An arginine lying against the starting binder's CDR1 loop was the most distinctive residue of the site, a largely β-stranded surface that mixed charged and hydrophobic side chains. The target was a Tox-ART-HYD1 domain-containing protein from Macrostomum lignano, possibly a single domain of it, and the binder was a 114-residue nanobody. All structures and binding effects described here were computed, not measured.

Target sequence: MMSDAGERMLAAQEASQRPDFNGRVYSHASVYAYRSDGSGEPQVYQAVSESRAGPGGVRETRKALKDSRSREERIAVGHHIGGRGHTVERRRNTGTGQQQEDHHYDGIDESEGQQFDREWDRRAARIAFKGGARRRRRPPRRSLSAPSGHHGRQALKVTRLCGIC

Starting nanobody: QVQLVESGGGLVQVGGSLRLSCVVSGSDFSLYIIGWYRQAPGKRREMVADISFFDSTNYAGSVKGRFTISRDNAKKTSYLQMNNVKPEDTGVYYCRLDESRPYWGQGTQVTVSS

In silico complex, binder last:
């Protein structure tokens, strides 16, 4: 059975995707898997997933994967506002260094991508969201002596060990 | 905001060594590819080296064996160690961070003289 803390974490993650969300969430998951049959290079799989969400349904996702079998690294960064999103994935062959960049759009089409990116940057800056956002020059409202309350923060960490334990 | 600041450029004699640094702020740094590019006067900006989140490196053929890229995620810094420099290594060196889109520093001048 899921604990009370686990239930609260899932609820916070679901709420963070809504456009009326008025909090902050950080999540992190990583997997490291290792296998050696003694005959050559070990097989290594590494995956990291991070997500940060803030008020207004503003989200950033980051995913990284390395697979020694396929000799591939993938790094994807996604920006989202509610159901709209733009994700850039970079794939790299570790043997040759060749790279490929792919763009994925959710709830918008490619022609809207640049406008969406500017909107994301503006919203992220207004809520002091990390991940490439620019801060706007409006510090006087926050510098008048009262620090803002901090939103709740949650992290989910998953570690999977394979053939090592 | 994401900012990249290069330092360590200057005058170096042929065959000498120089170490460039790129400090990144406003980004979580550790999940991104960071690289070094250079531009000689009148030439296009070209890749010199990059290093991935997993420390996988890539080098231009003209610098392989002479230059070494590294990163320190705790300091949010990338280094480019330039050894056995040649006149053709002269140019402005830029660091680049491949986040959701590329971010560039302002550049640092490297001049190789005999």
């Amino acid at each position: 059975m899921m604990s009370d803390a686990g239930e609260r974490m899932l609820a916070a993650q679901e709420a963070s995707q809504r456009p009326d969300f008025n909090g902050r969430v950080y999540s992190h998951a990583s997997v490291y898997a290792y296998r050696s049959d003694g005959s050559g290079e070990p097989q290594v799989y590494q995956a990291v997933s991070e997500s940060r969400a803030g008020p207004g349904g503003v989200r950033e996702t980051r995913k990284a994967l390395k697979d020694s079998r396929s000799r591939e690294e993938r790094i994807a960064v996604g920006h989202h506002i509610g159901g709209r999103g733009h994700t850039v994935e970079r794939r790299r062959n570790t043997g040759t260094g060749q790279q490929q960049e792919d763009h994925h759009y959710d709830g918008i089409d490619e022609s809207e991508g640049q406008q969406f990116d500017r909107e994301w940057d503006r919203r992220a800056a207004r809520i002091a969201f990390k991940g490439g956002a620019r801060r706007r020059r409006r510090p006087p409202r926050r510098s008048l002596s009262a620090p803002s309350g901090h939103h709740g923060r949650q992290a989910l960490k998953v570690t999977r060990l394979c053939g090592i334990c | 905001q994401v900012q990249l600041v290069e330092s360590g450029g200057g005058l170096v004699q042929v065959g000498g060594s120089l170490r460039l640094s790129c400090v990144v702020s406003g980004s979580d740094f550790s999940l991104y590819i960071i690289g070094w590019y250079r531009q000689a006067p009148g030439k296009r900006r070209e890749m010199v080296a990059d290093i991935s989140f997993f420390d996988s490196t890539n080098y231009a053929g003209s610098v392989k064996g002479r230059f070494t890229i590294s990163r320190d995620n705790a300091k949010k810094t990338s280094y480019l160690q330039m050894n056995n420099v040649k006149p053709e290594d002269t140019g402005v060196y830029y660091c680049r961070l491949d986040e959701s889109r590329p971010y560039w520093g302002q550049g640092t001048q490297v001049t190789v003289s005999s």

Residues were numbered sequentially along each chain, not by an antibody scheme. Every mutation was in the binder, and each mutant was built on and compared with the current lead, initially the starting nanobody.

The first mutant was Asp50→Tyr + Ile51→Thr + Tyr103→Glu. Asp50 in CDR2 had formed a salt bridge with target Arg92, while the other two had no stable target contact. With these mutations, predicted binding was far weaker, and no reliable pose emerged. Loss of the salt bridge may have contributed, but the three effects could not be separated.

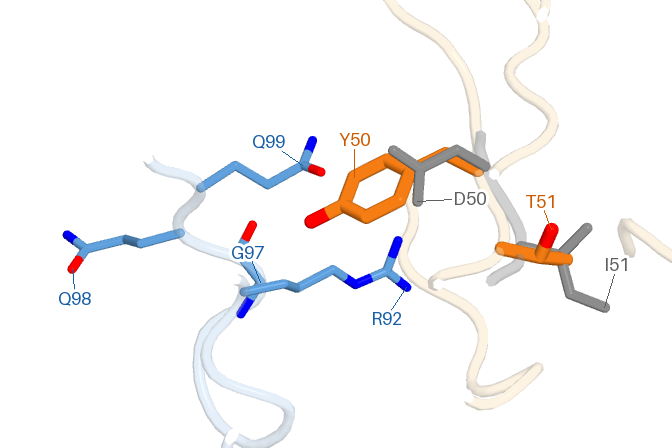
Asp50→Tyr and Ile51→Thr overlaid on the earlier pose near target Arg92 and Gln99, with old side chains gray, new ones orange and target residues blue. Here and below, any dashes link polar atoms that lie close in one sampled model; some don't hold up in repeat predictions, and the text doesn't count them.

Ser52→Trp replaced a CDR2 hydrogen bond donor to target Glu73. This mutant was predicted to bind far better and became the current lead. The pose shifted, and the indole lay against target Glu73, Arg74, Ile75, Arg90, Arg91 and Arg92. The large ring probably buried strand surface that serine could not reach, including the nonpolar stems of charged side chains.

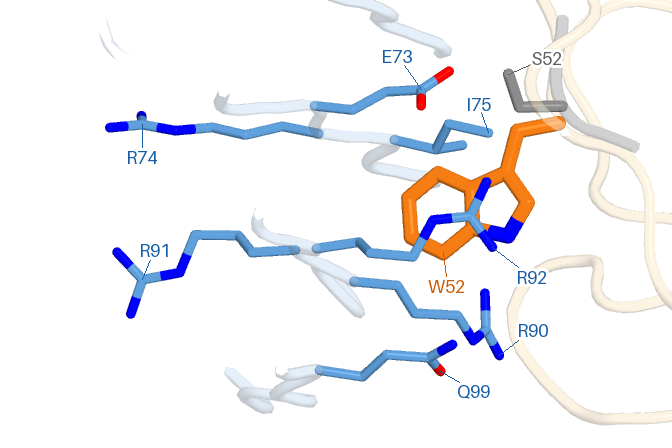
Ser52→Trp with target Glu73 to Ile75 and Arg90 to Arg92.

Ser56→Arg changed a CDR2 residue that hydrogen-bonded to target Lys66, Glu73 and Arg92. The computed effect was destabilizing. Arginine paired with target Glu73 and reached the backbone of Thr94, but the other hydrogen bonds disappeared and binder Trp52 lost target Arg74. A long cation may have fitted poorly between basic neighbours.

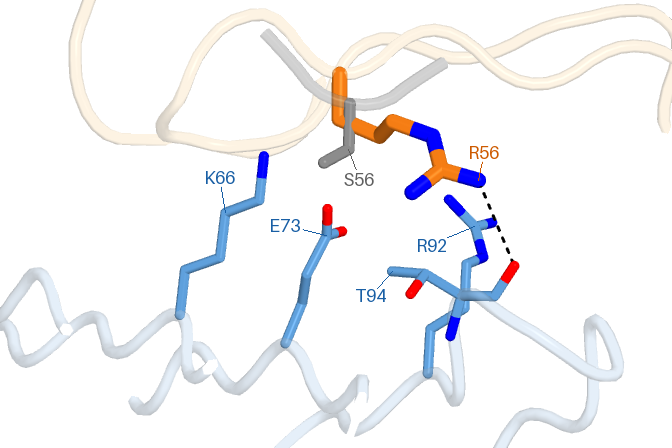
Ser56→Arg with target Lys66, Glu73, Arg92 and Thr94.

Ser56→Asp put the opposite charge at the same position. Against the current lead, the prediction was a tie. Aspartate formed a salt bridge with target Lys66 but sat near Glu73, and binder Asp50 lost its bridge to target Arg92 as binder Asn58 gained a hydrogen bond there. Gains and losses apparently cancelled, and serine was retained.

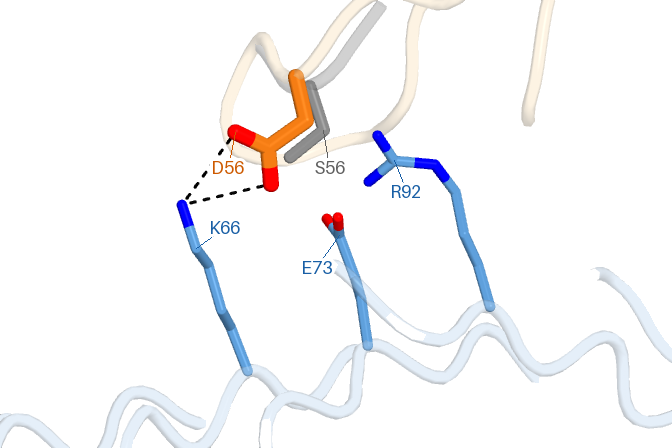
Ser56→Asp with target Lys66, Glu73 and Arg92.

Phe53→Tyr altered a CDR2 ring resting on target Val48 and Ala64. With tyrosine, the modelled binder held the target about as tightly. The same contacts persisted, suggesting that the hydroxyl added little, and the mutation was not kept.

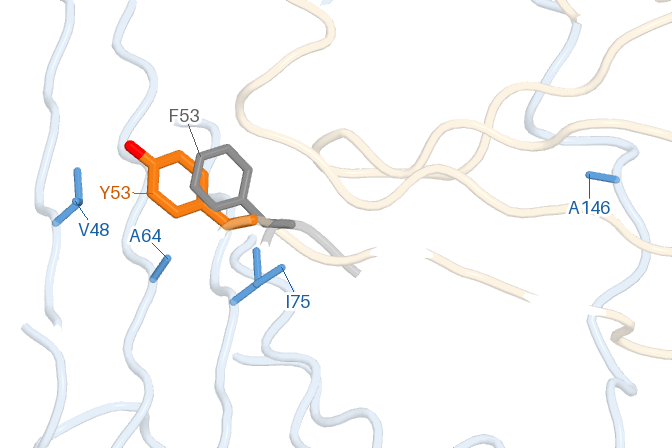
Phe53→Tyr with target Val48, Ala64 and Ile75.

Ser100→Ala removed a CDR3 hydrogen bond to target His79. Predicted binding was about the same, leaving the current lead in place. Alanine still touched the histidine, so the hydrogen bond seemed dispensable.

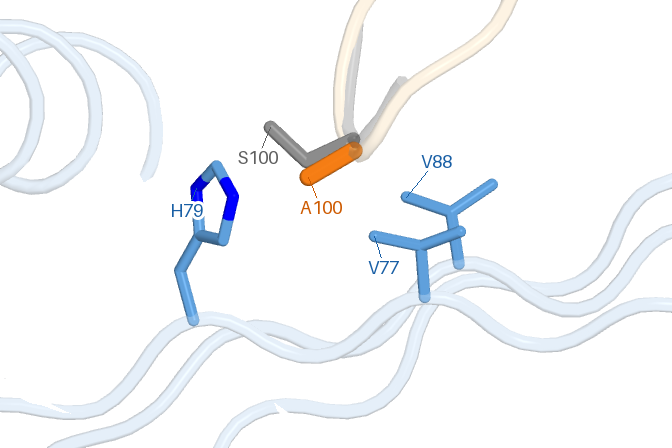
Ser100→Ala with target Val77, His79 and Val88.

Tyr32→Phe affected a CDR1 residue that hydrogen-bonded to target Glu60 and contacted Arg62 and Val77. The change was computed to be neutral and was not adopted. In a shifted pose, the ring met target Arg62, Lys63, Ala64 and Ile75. Binder Phe29 also reached the target, perhaps offsetting the lost salt bridge between binder Asp28 and target Arg62.

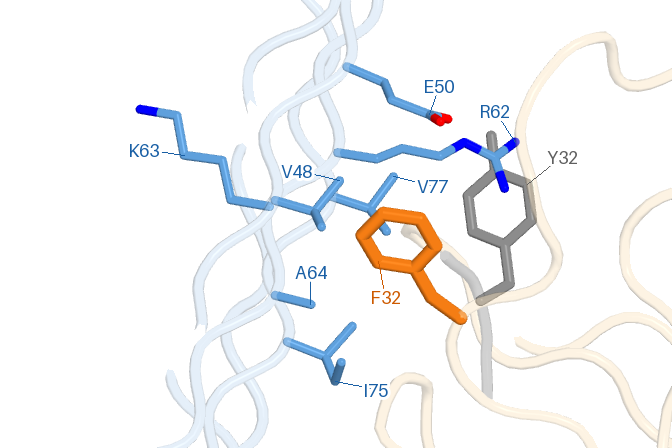
Tyr32→Phe with target Arg62, Lys63, Ala64 and Ile75.

The next mutant was Asp28→Trp + Trp52→Asp + Asn58→Asp. Asp28 in CDR1 had paired with target Arg52 and Arg62, Trp52 had covered the patch around target Ile75, and Asn58 had only grazed the target. The predicted advantage went to the current lead. The mutant docked differently, with Trp28 on target Val77, His79, His86 and Val88, Asp52 paired with target Lys66, and Asp58 free. Removing Trp52 was a plausible cause, though not an isolated one.

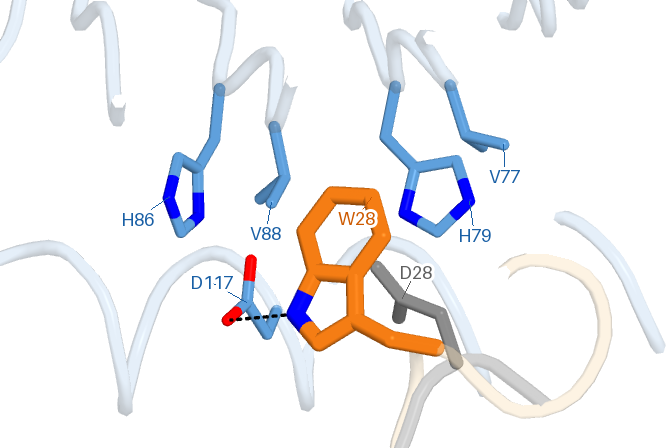
Asp28→Trp near target Val77, His79, His86 and Val88, with the old binder overlaid on the new pose.

Phe29→Gln changed a CDR1 residue with no persistent target contact. With glutamine, the binder was expected to bind more tightly, and this mutant became the current lead. Gln29 contacted target Arg52 and hydrogen-bonded to Arg62, while binder Asp28 gave up target Arg62 and moved away from Glu60. A polar side chain probably suited this charged patch better than a phenyl ring.

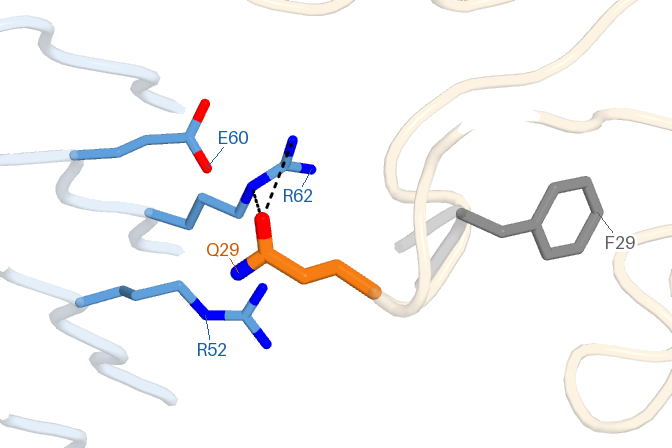
Phe29→Gln near target Arg52, Glu60 and Arg62, with the old binder overlaid on the new pose.

Asp28→Ser removed a carboxylate paired with target Arg52, at a position that also made a backbone hydrogen bond to target Lys130. The mutant was predicted to bind worse. Serine merely touched Lys130, and binder Gln29 lost target Arg52, suggesting that the charge pair had helped position the loop.

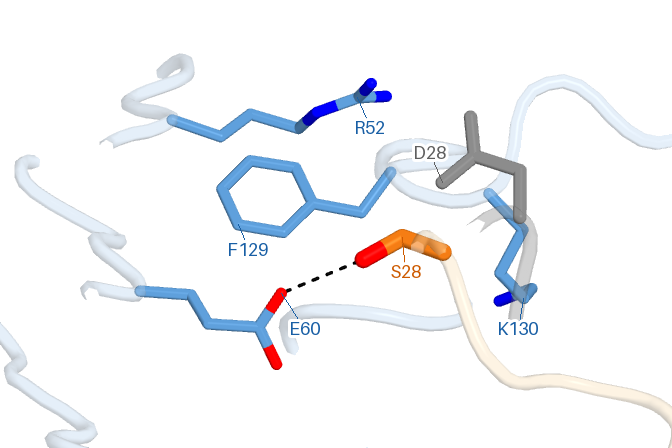
Asp28→Ser near target Arg52 and Lys130, with the old binder overlaid on the new pose.

Asp28→Ile replaced the same aspartate with a branched hydrocarbon. The modelled effect was destabilizing. Isoleucine only brushed target Arg62, binder Gln29 lost its hold on that arginine, and binder Glu99 lost a salt bridge to target Lys130. Both single mutations thus pointed to the value of an acid here, and Asp28 stayed.

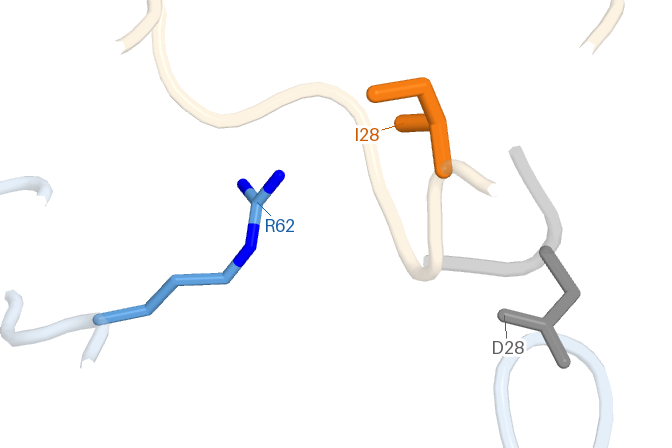
Asp28→Ile near target Arg62, with the old binder overlaid on the new pose.

Asp50→Gly + Phe54→Gly + Asp98→Gly removed three side chains. Asp50 had paired with target Arg92, and Asp98 in CDR3 with target Arg90, while Phe54 in CDR2 had covered target Gln46 to Val48 and Ala64 to Lys66. The prediction favoured the current lead by a wide margin. No dependable pose was found, possibly reflecting both lost contacts and looser loops, and no single mutation could be blamed.

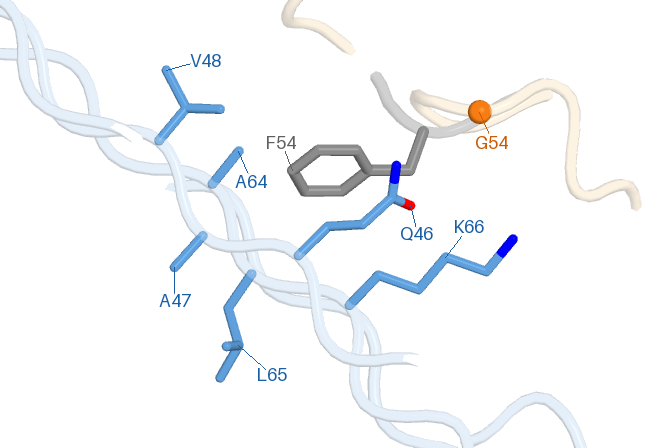
Phe54→Gly with target Gln46 to Val48 and Ala64 to Lys66.

Phe53→Leu exchanged the ring on target Val48 and Ala64 for an aliphatic group. With leucine, predicted binding was about as tight, and the current lead stood. Leucine kept only Val48, and binder Asp98 lost its salt bridge to target Arg90. Together with the tyrosine result, this suggested that hydrophobic bulk sufficed here.

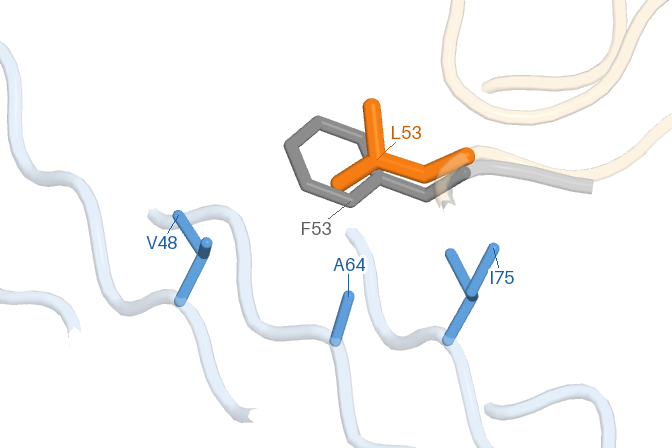
Phe53→Leu with target Val48, Ala64 and Ile75.

Gln29→Asp charged the residue adjoining target Arg52 and Arg62. The mutant was expected to bind about equally well and was not carried forward. Asp29 formed salt bridges with both arginines, but it approached target Glu60, and binder Asp28 lost target Arg52. The new acid apparently took over its neighbour's role without net gain.

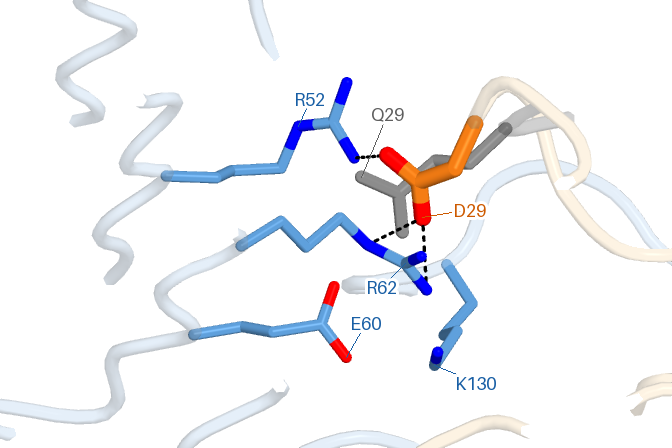
Gln29→Asp with target Arg52, Glu60 and Arg62.

Tyr32→His + Glu99→Asp + Ser100→Phe spanned CDR1 and CDR3. Tyr32 had contacted target Glu50, Arg62, Ala64 and Ile75, Glu99 had paired with target Arg62 and Lys130, and Ser100 had touched target His79. The combination was computed to be stabilizing and became the current lead. Phe100 spread over target Val77, His79, His86, Val88 and Asp117, and its backbone hydrogen-bonded to Arg90. Asp99 kept the bridge to target Arg62, His32 scarcely reached target Ile75, and binder Leu31 settled against target Glu50 and Arg62. The added aromatic packing was a plausible contributor, but none of the three was tested alone.

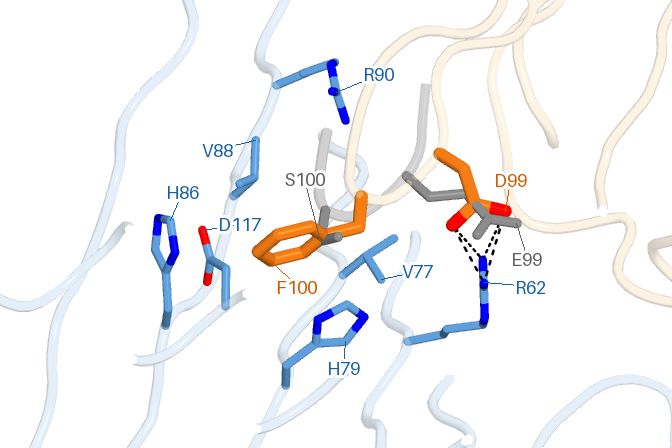
Ser100→Phe and Glu99→Asp with target Arg62, Val77, His79, His86, Val88 and Arg90.

Asp98→Tyr changed a CDR3 residue lying against target Arg90. The predicted advantage lay with the current lead. Tyrosine contacted target Val88 and Arg90 and hydrogen-bonded to Glu101, but binder Asp99 and Phe100 lost their backbone hydrogen bonds to target Arg90. That arginine also came close to binder Arg96, so repulsion and a disturbed loop probably outweighed the new packing.

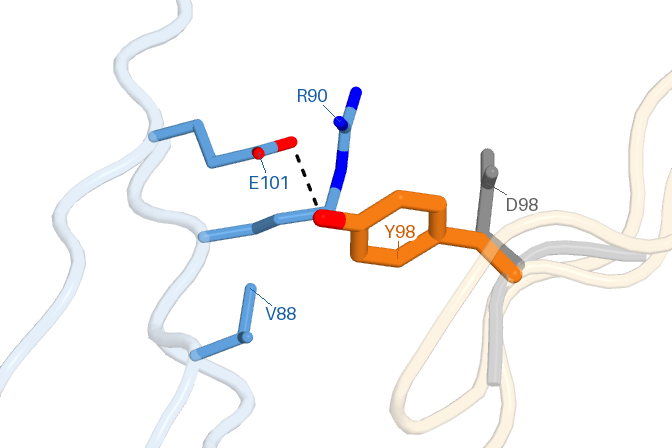
Asp98→Tyr with target Val88, Arg90 and Glu101.

Asp99→Phe replaced an acid that paired with target Arg62 while lying near Glu60. With phenylalanine, the binder was predicted to bind less tightly. The ring touched target Glu60, Arg62 and Val77, but the salt bridge vanished, as did the backbone hydrogen bond between binder Leu31 and target Arg62. The charge pair was apparently worth more than the added packing.

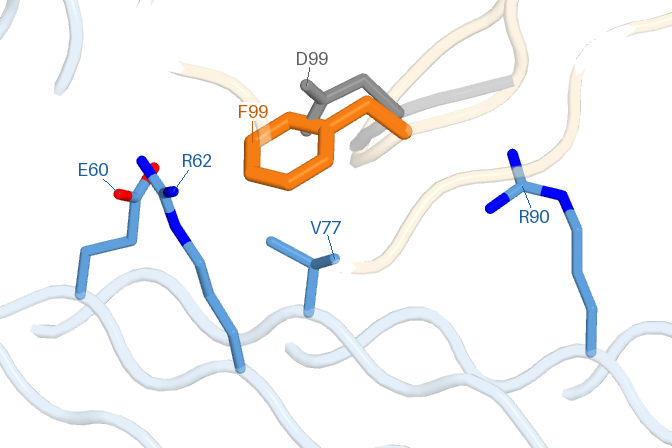
Asp99→Phe with target Glu60, Arg62, Val77 and Arg90.

The best design overall therefore carried Phe29→Gln + Tyr32→His + Ser52→Trp + Glu99→Asp + Ser100→Phe. It was predicted to bind far better than the starting nanobody, with a confidently modelled interface.

Final nanobody: QVQLVESGGGLVQVGGSLRLSCVVSGSDQSLHIIGWYRQAPGKRREMVADIWFFDSTNYAGSVKGRFTISRDNAKKTSYLQMNNVKPEDTGVYYCRLDDFRPYWGQGTQVTVSS

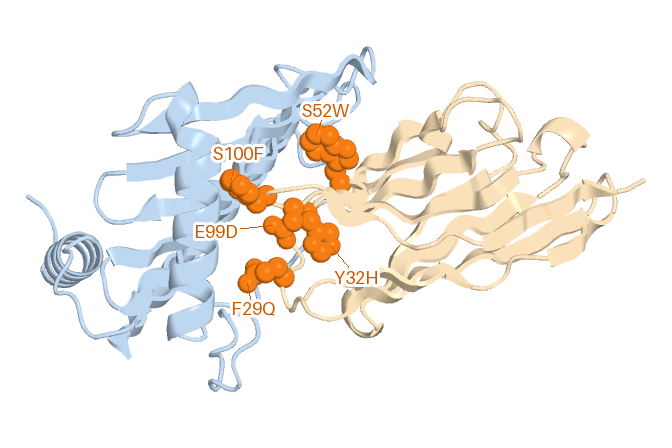
The final complex, with the target pale blue, the binder pale orange and side chains that differ from the start as orange spheres.

The predictions favoured large aromatic side chains on the target's strands, supported by acids facing its arginines. The clearest gain came from binder Trp52, between target Ile75 and Arg90 to Arg92. Binder Phe54 near target Val48 and Ala64, and Phe100 near target Val77 and Val88, extended this packing, although neither was evaluated alone. Binder position 53 accepted Phe, Tyr or Leu, position 29 preferred Gln or Asp to Phe, and position 56 suited Ser or Asp.

Acids were favoured at binder position 28 for target Arg52, at 99 for target Arg62 and at 98 beside target Arg90. Binder Asp50 and Arg101 paired with target Arg92 and Asp121, respectively, but their individual worth remained untested. The predictions argued against replacing the acids at 28, 98 or 99 with uncharged side chains, placing arginine at 56, or disturbing the CDR3 backbone hydrogen bonds to target Arg90.